Engineer: The target is methionine–tRNA ligase.

Target sequence: MEVSFEDFKKMDIRVGKIIKVEEPEGSKTMLKMTVDFGNEQRIAMAGLKNYYKPEDFIDKKFVFILNLERKKFLGIESECMILAADNEKGDVVLIRPEKEIEVGSRIR

Starting minibinder: SLVTREDVERFAQNFSDIMDDLVLLYKKGGYESDEAFLATFAEQGAYQSRRLARLIARYEREQAALAQ

Predicted complex (target, then binder):
């Protein structure tokens, strides 16, 4: 099924910088990340604990979608989602800007 | 690149941890009903089991190919 360019433009996808990572008590997969988009900060919840350590994220830029319907994970509201690719080999690979770019830059 | 034993073990550990976190969410009242939890648990379990089975099969094929 094809998606129109107008529908694609509705997705708010931006570069964000992870400035803090916490491990919620009791969870075996979830990380709580504080993400800086320049004009605001948001919480991203992600089940990446078995693939990445907190130090893999700190002060690095990744790609996030900001306008998904919000969900709570362990009572914590996720306000954006980090984008990742996976494959049948079981890799989970995060998406980063190819070159240096300002925090908050819009993916189009 | 080839599937390693470590890849298989990490996937299996992550599968186990996902299921544990579903139970944790259930215990904290995060589901509308027992039935909603059981449906989610069964669905995730089946999905992850199929993925793990495919990964193991690929690992075994690749190991056999290396041994010739």
């Amino acid at each position: 099924m094809e998606v129109s360019f107008e529908d694609f433009k509705k997705m708010d996808i931006r570069v964000g910088k992870i400035i803090k990572v916490e491990e919620p008590e009791g969870s075996k997969t979830m990380l709580k990340m504080t993400v800086d988009f320049g004009n605001e900060q948001r919480i991203a919840m992600a089940g990446l604990k078995n693939y990445y350590k907190p130090e893999d994220f700190i002060d690095k830029k990744f790609v996030f979608i900001l306008n998904l319907e919000r969900k709570k994970f362990l009572g914590i509201e996720s306000e954006c989602m980090i984008l990742a690719a996976d494959n049948e080999k079981g890799d989970v690979v995060l998406i980063r800007p190819e070159k240096e770019i300002e925090v908050g830059s819009r993916i189009r | 690149s080839l599937v390693t034993r470590e890849d298989v073990e990490r996937f299996a550990q992550n599968f186990s941890d996902i299921m544990d976190d579903l139970v944790l969410l259930y215990k904290k009242g995060g589901y509308e009903s027992d039935e909603a939890f059981l449906a989610t648990f069964a669905e995730q379990g089946a999905y992850q089991s199929r993925r793990l089975a495919r990964l193991i099969a690929r690992y075994e094929r690749e190991q056999a190919a290396l041994a010739q």

Analyst: All structures here are predicted, and every binding outcome is computed from them rather than measured.

Engineer: What does Asp21 to Asn do? In the binder's first helix, Asp21 lies against target Ser27 and Lys28, hydrogen bonding to Ser27, Thr29 and the backbone of Lys28 and Thr29.

Analyst: It is predicted to weaken binding greatly, so the starting design remains the incumbent. No reliable bound arrangement emerges. Asn is similar in size but neutral, with a donor replacing one acceptor oxygen, which suggests this target loop needs a carboxylate.

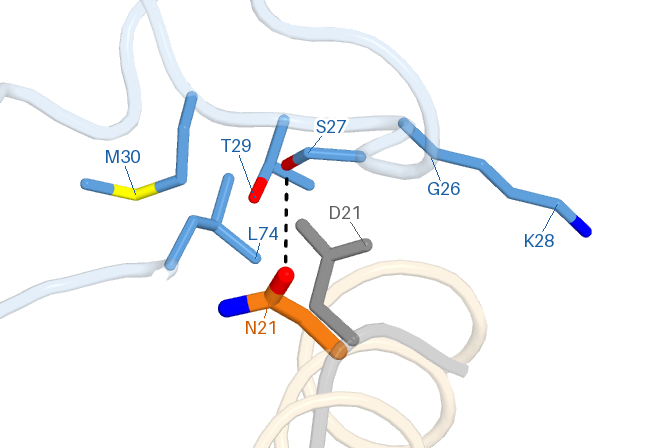
Binder Asp21 (gray) to Asn (orange), with target residues including Ser27, Lys28 and Thr29 in blue. Each close-up shows one of several predicted models, with close polar atoms joined by dashes; a bond that most other predictions lack is treated as absent in the text.

Engineer: And Arg54 to His, in the binder's second helix? The arginine has no consistent target contact.

Analyst: The predicted effect is neutral, and the incumbent stays. Histidine finds no lasting partner either, so the position probably contributes little to the interface.

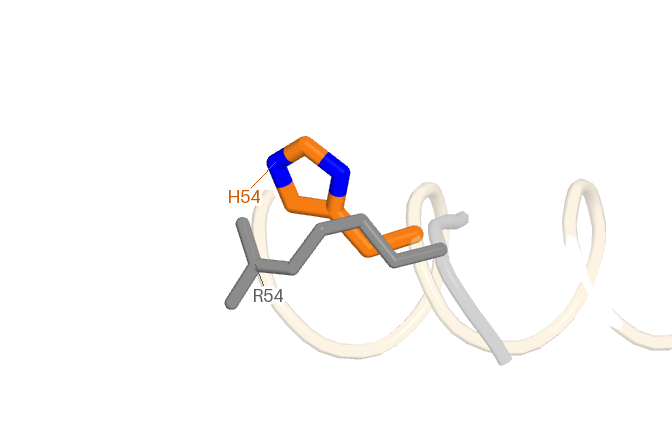
Binder Arg54 to His, with no target residue near enough to show.

Engineer: Binder Asp17, in the first helix, rests against target Lys28 and hydrogen bonds to target Asn50. What about Asp17 to Val?

Analyst: That variant comes out far behind in the prediction and cannot be placed with confidence. Valine's side chain cannot hydrogen bond, and losing the negative charge beside the lysine probably adds to the cost.

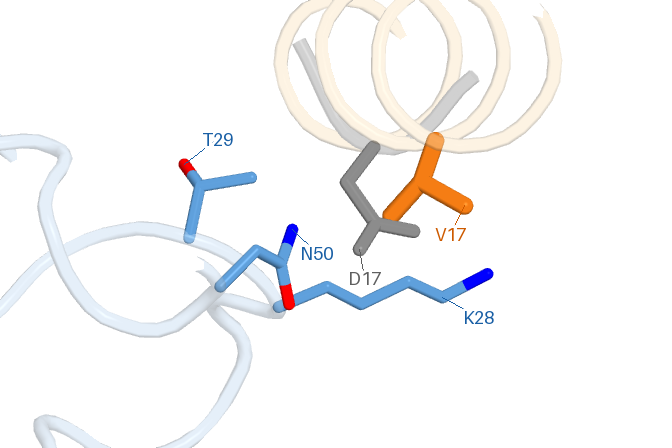
Binder Asp17 to Val, beside target Lys28, Thr29 and Asn50.

Engineer: One helical turn along, binder Asp20 leans on target Lys28 and forms a salt bridge with it. How does Asp20 to Arg fare?

Analyst: The predicted effect is strongly negative. The binder's placement becomes uncertain, plausibly because attraction to the lysine turns into repulsion.

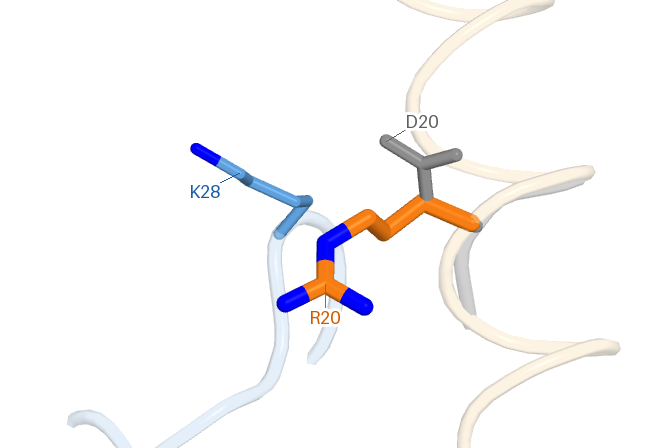
Binder Asp20 to Arg, beside target Lys28.

Engineer: In the binder's second helix, Leu55 sits against target Lys89. What happens with Leu55 to Val?

Analyst: It is predicted to diminish binding. Valine only grazes target Glu88, Lys89 and Gly90. Binder Phe11 gains contact with target Gly90, while binder Leu24 loses target Leu74. The shorter side chain probably cannot reach this loop well.

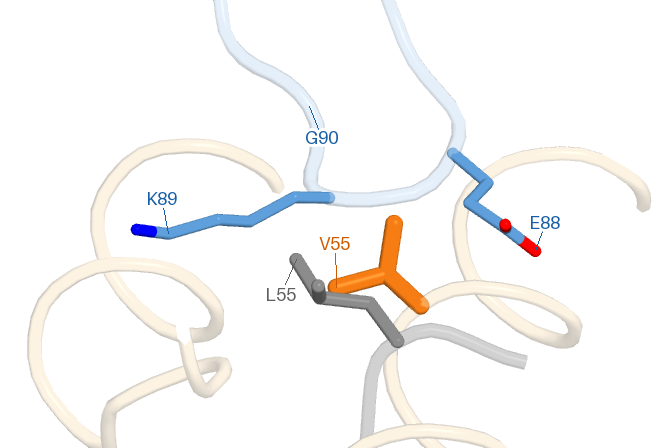
Binder Leu55 to Val, near target Glu88, Lys89 and Gly90.

Engineer: And Leu55 to Tyr, at that same contact with target Lys89?

Analyst: This also comes out behind in the prediction. There is no dependable structure to inspect, but a bulky, rigid ring may fit the loop less well than leucine.

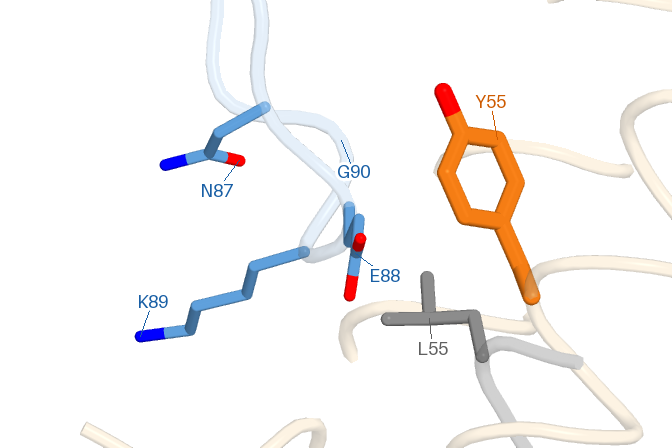
Binder Leu55 to Tyr, near target Asn87, Glu88, Lys89 and Gly90.

Engineer: Binder Arg10, in the first helix, lies against target Tyr51. What does Arg10 to Lys change?

Analyst: Predicted binding is about the same, so the incumbent keeps arginine. Lysine just brushes target Asn50. Binder Phe11 meets target Gly90, and binder Asn14 gains a hydrogen bond to target Tyr51 while losing its packing against Asn50. These changes may offset one another, with the positive charge preserved.

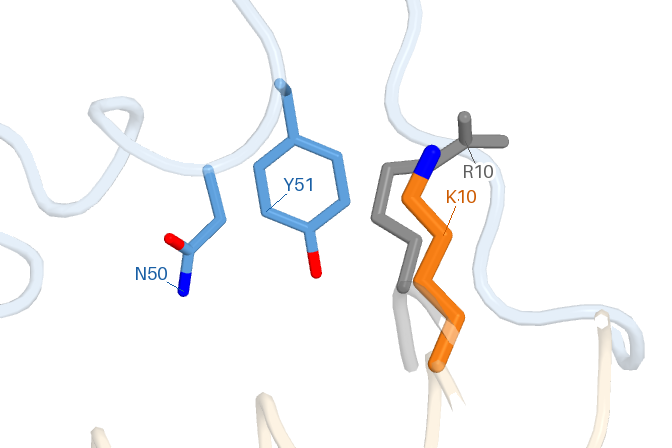
Binder Arg10 to Lys, near target Asn50 and Tyr51.

Engineer: Early in the first helix, binder Asp7 forms a salt bridge with target Lys89 and sits near target Asp91. What about Asp7 to Lys?

Analyst: It is predicted to boost binding greatly, and this variant becomes the incumbent. Lys7 forms a salt bridge with target Asp91. The backbone of binder Ser1 now hydrogen bonds to target Lys89, binder Arg10 bonds to the backbone of target Gly90, and binder Leu55 also touches Gly90. Turning repulsion from Asp91 into attraction probably lets this whole region settle together.

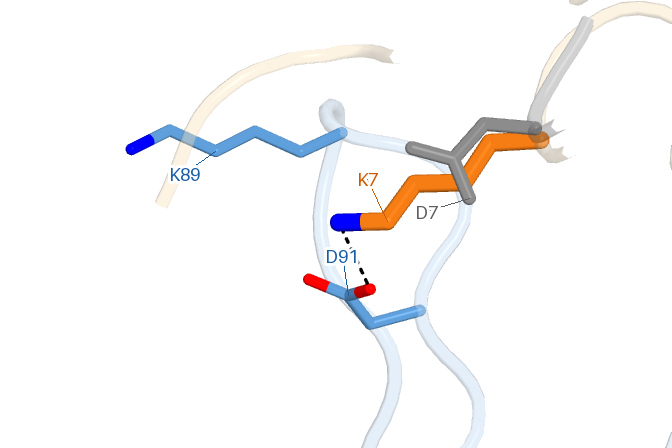
Binder Asp7 to Lys, near target Lys89 and Asp91.

Engineer: With Lys7 carried forward, binder Leu55 touches target Lys89 and Gly90. How does Leu55 to Phe compare?

Analyst: The predicted effect is negative. Phenylalanine keeps both contacts and adds target Glu88, so the contacts alone do not explain the loss.

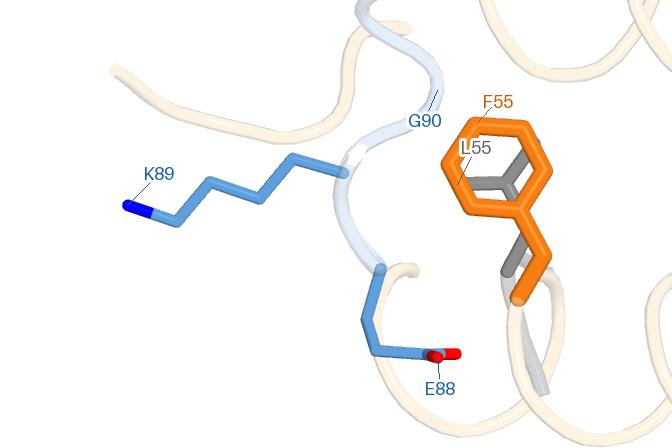
Binder Leu55 to Phe, near target Glu88, Lys89 and Gly90.

Engineer: What about Asp17 to Leu, where the binder's aspartate meets target Lys28 and Asn50?

Analyst: That replacement is predicted to weaken binding sharply, leaving no trustworthy placement. As with valine, a hydrocarbon side chain seems a poor substitute for a charged hydrogen bond acceptor.

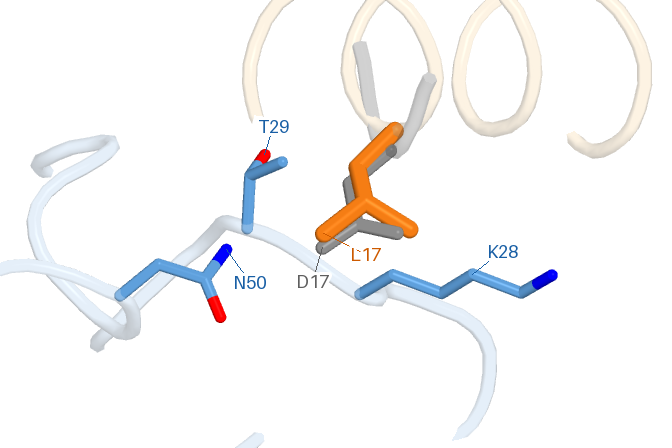
Binder Asp17 to Leu, beside target Lys28, Thr29 and Asn50.

Engineer: And Asp17 to Tyr, facing the same target pair?

Analyst: It comes out far behind in the prediction. Tyrosine touches both residues but lacks the hydrogen bond to Asn50. Binder Asp21 loses its packing against target Lys28, binder Leu55 loses target Gly90, and binder Arg58 sits near the like charge of target Lys89. Besides removing a charge, the ring may shift the binder.

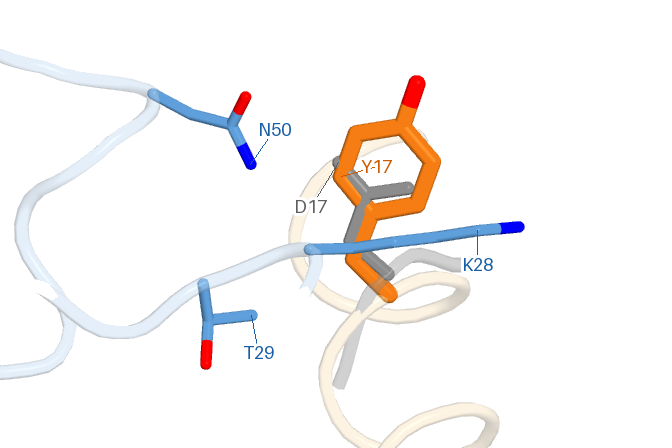
Binder Asp17 to Tyr, beside target Lys28, Thr29 and Asn50.

Engineer: Binder Leu25, late in the first helix, has no persistent target contact. What does Leu25 to Asn do?

Analyst: It is predicted to strengthen binding, and joins Lys7 in the incumbent. Asn25 rests on target Phe73 and hydrogen bonds to the backbone of target Leu74. Binder Asp21 also reaches Phe73, and the binder's own Lys28 meets Leu74. The amide probably extends the interface through a bond that leucine's side chain cannot make.

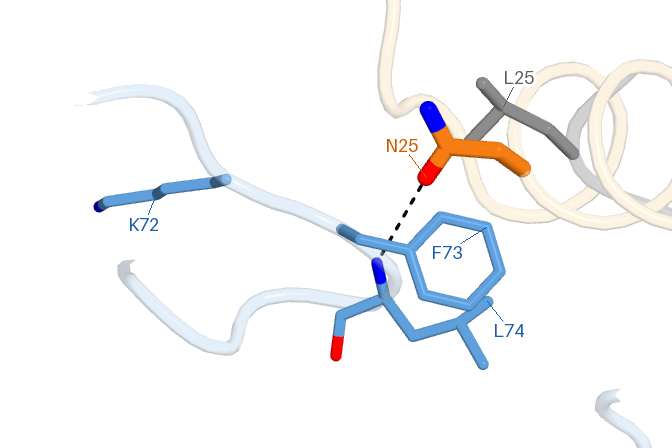
Binder Leu25 to Asn, near target Lys72, Phe73 and Leu74.

Engineer: In this incumbent, binder Arg10 touches target Tyr51 and bonds to the backbone of target Gly90. How does Arg10 to Ser fare?

Analyst: The variant comes out behind in the prediction. Serine has no steady partner, probably being too short. Binder Lys7 gains a bond to the backbone of target Lys89, binder Phe11 meets Gly90, and binder Asn14 trades packing against target Asn50 and Tyr51 for a hydrogen bond to Tyr51. These gains apparently do not compensate.

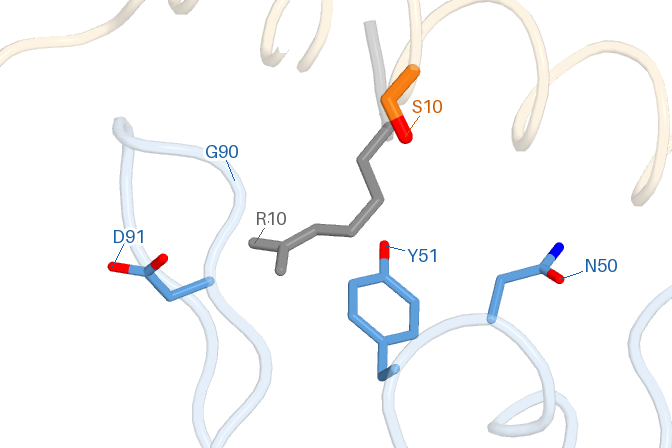
Binder Arg10 to Ser, near target Asn50, Tyr51, Gly90 and Asp91.

Engineer: Binder Asp17 still touches target Lys28 and bonds to target Asn50. What about Asp17 to His?

Analyst: The predicted effect is large and negative. Histidine keeps both interactions, although binder Arg10 loses its bond to target Gly90. The local contacts do not explain such a drop, which points toward the negative charge that Val, Leu, Tyr and His all lack.

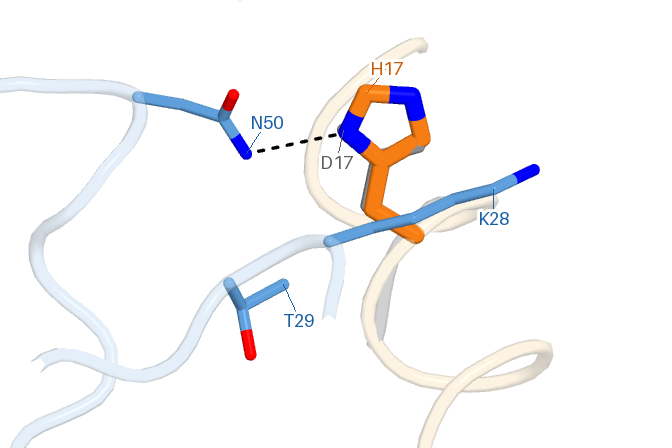
Binder Asp17 to His, beside target Lys28, Thr29 and Asn50.

Engineer: And Asp21 to His? This binder aspartate hydrogen bonds along the target loop from Ser27 to Thr29 and now touches target Phe73.

Analyst: It is predicted to diminish binding severely, with no convincing bound structure. As with asparagine, the likely cause is losing a compact, charged group that accepts several hydrogen bonds at once.

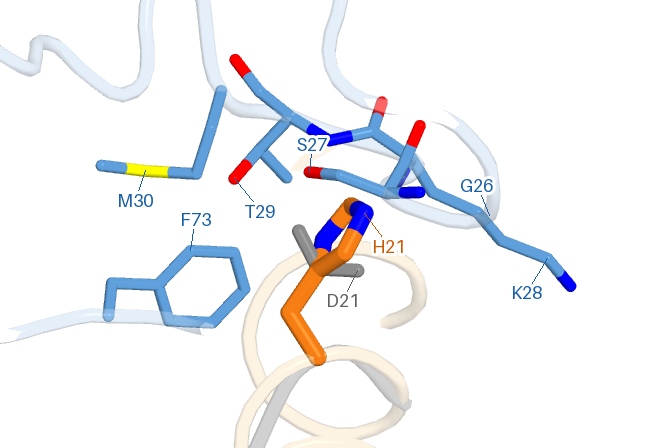
Binder Asp21 to His, overlaid on the earlier design's pose, near target Ser27, Lys28, Thr29 and Phe73.

Engineer: What does Arg10 to Glu do, given the binder arginine's contacts with target Tyr51 and Gly90?

Analyst: The predicted effect is negative. Glutamate holds no stable contact, and binder Lys7, Phe11 and Asn14 make the same gains as with serine. Since only lysine matches arginine, though on an earlier incumbent, length and positive charge probably both help here.

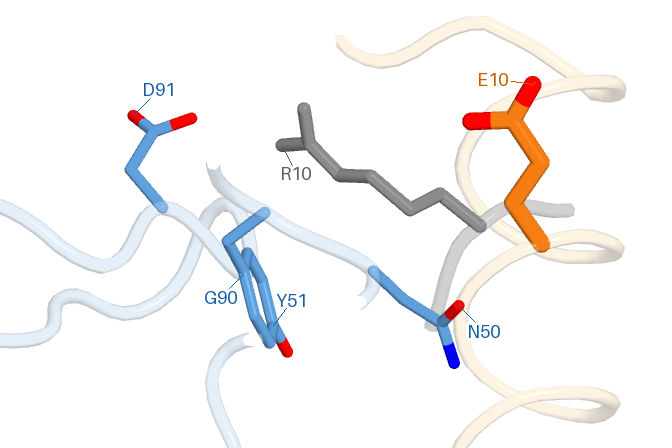
Binder Arg10 to Glu, near target Asn50, Tyr51, Gly90 and Asp91.

Engineer: How does Asp20 to Arg behave in the present incumbent, where binder Asp20 still pairs with target Lys28?

Analyst: Again it comes out far behind in the prediction. This time the arginine is modelled close to that lysine, supporting the idea of charge repulsion. Binder Arg10 also loses its bond to target Gly90.

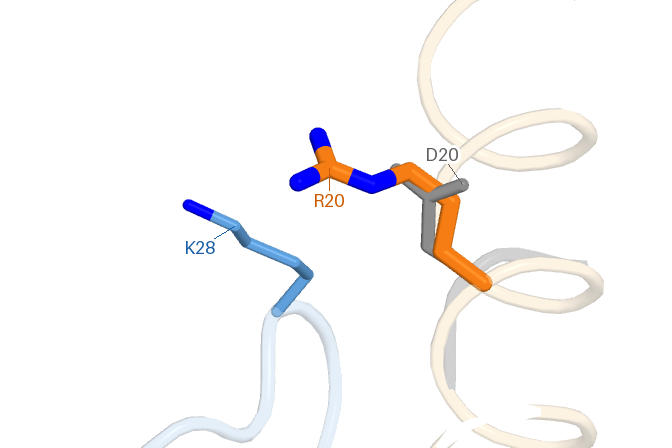
Binder Asp20 to Arg, beside target Lys28.

Engineer: And Leu55 to Ala, where the binder's leucine lies against target Lys89 and Gly90?

Analyst: That is predicted to weaken binding greatly. Alanine only skims target Glu88. Binder Arg10 loses target Tyr51 and Gly90, and binder Asn14 loses its packing against target Asn50. New contacts from binder Phe11, Asn14 and Asn25, to target Gly90, Tyr51 and the Lys72 backbone respectively, appear insufficient. Leucine's bulk may support the surrounding interface.

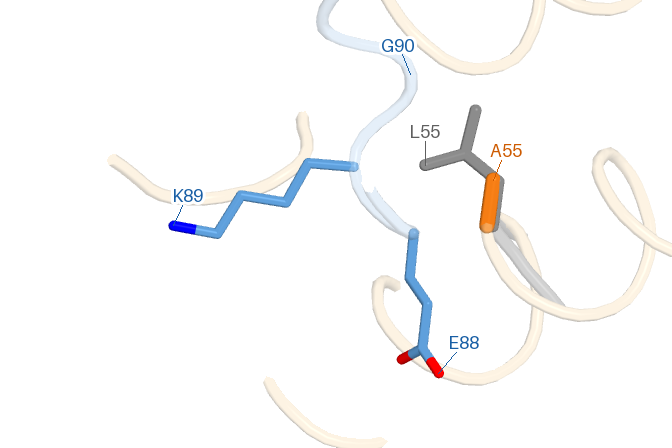
Binder Leu55 to Ala, near target Glu88, Lys89 and Gly90.

Engineer: Which design is best overall?

Analyst: The one carrying Asp7 to Lys and Leu25 to Asn. It comes out far ahead of the start in the prediction, with a confidently modelled interface.

Its sequence: SLVTREKVERFAQNFSDIMDDLVLNYKKGGYESDEAFLATFAEQGAYQSRRLARLIARYEREQAALAQ

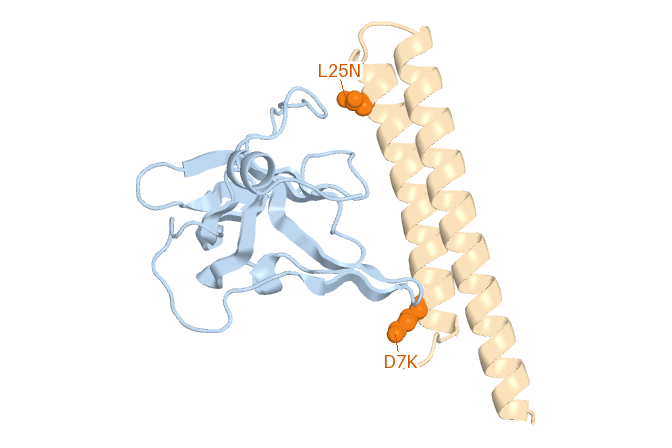
The whole complex, with the target pale blue, the binder pale orange and the replaced side chains, Lys7 and Asn25, as orange spheres.

Engineer: What does this target want from a binder?

Analyst: The predictions favor an acidic stripe of binder Asp17, Asp20 and Asp21, facing target Lys28, its loop and Asn50. Every replacement tried there removes the negative charge and carries a large predicted cost, even when size or contacts are preserved.

Near target Gly90 and Asp91, they favor long, positive side chains: lysine at binder position 7, and arginine or perhaps lysine at 10. Binder position 25 benefits from an amide that reaches the backbone of target Leu74. At binder position 55, leucine suits target Lys89 and Gly90 better than the smaller or aromatic residues tried, while position 54 tolerates histidine.

The predictions argue against neutralizing or reversing the acidic stripe, placing an acid beside target Asp91, putting a short or acidic residue at binder position 10, and shrinking or enlarging binder Leu55.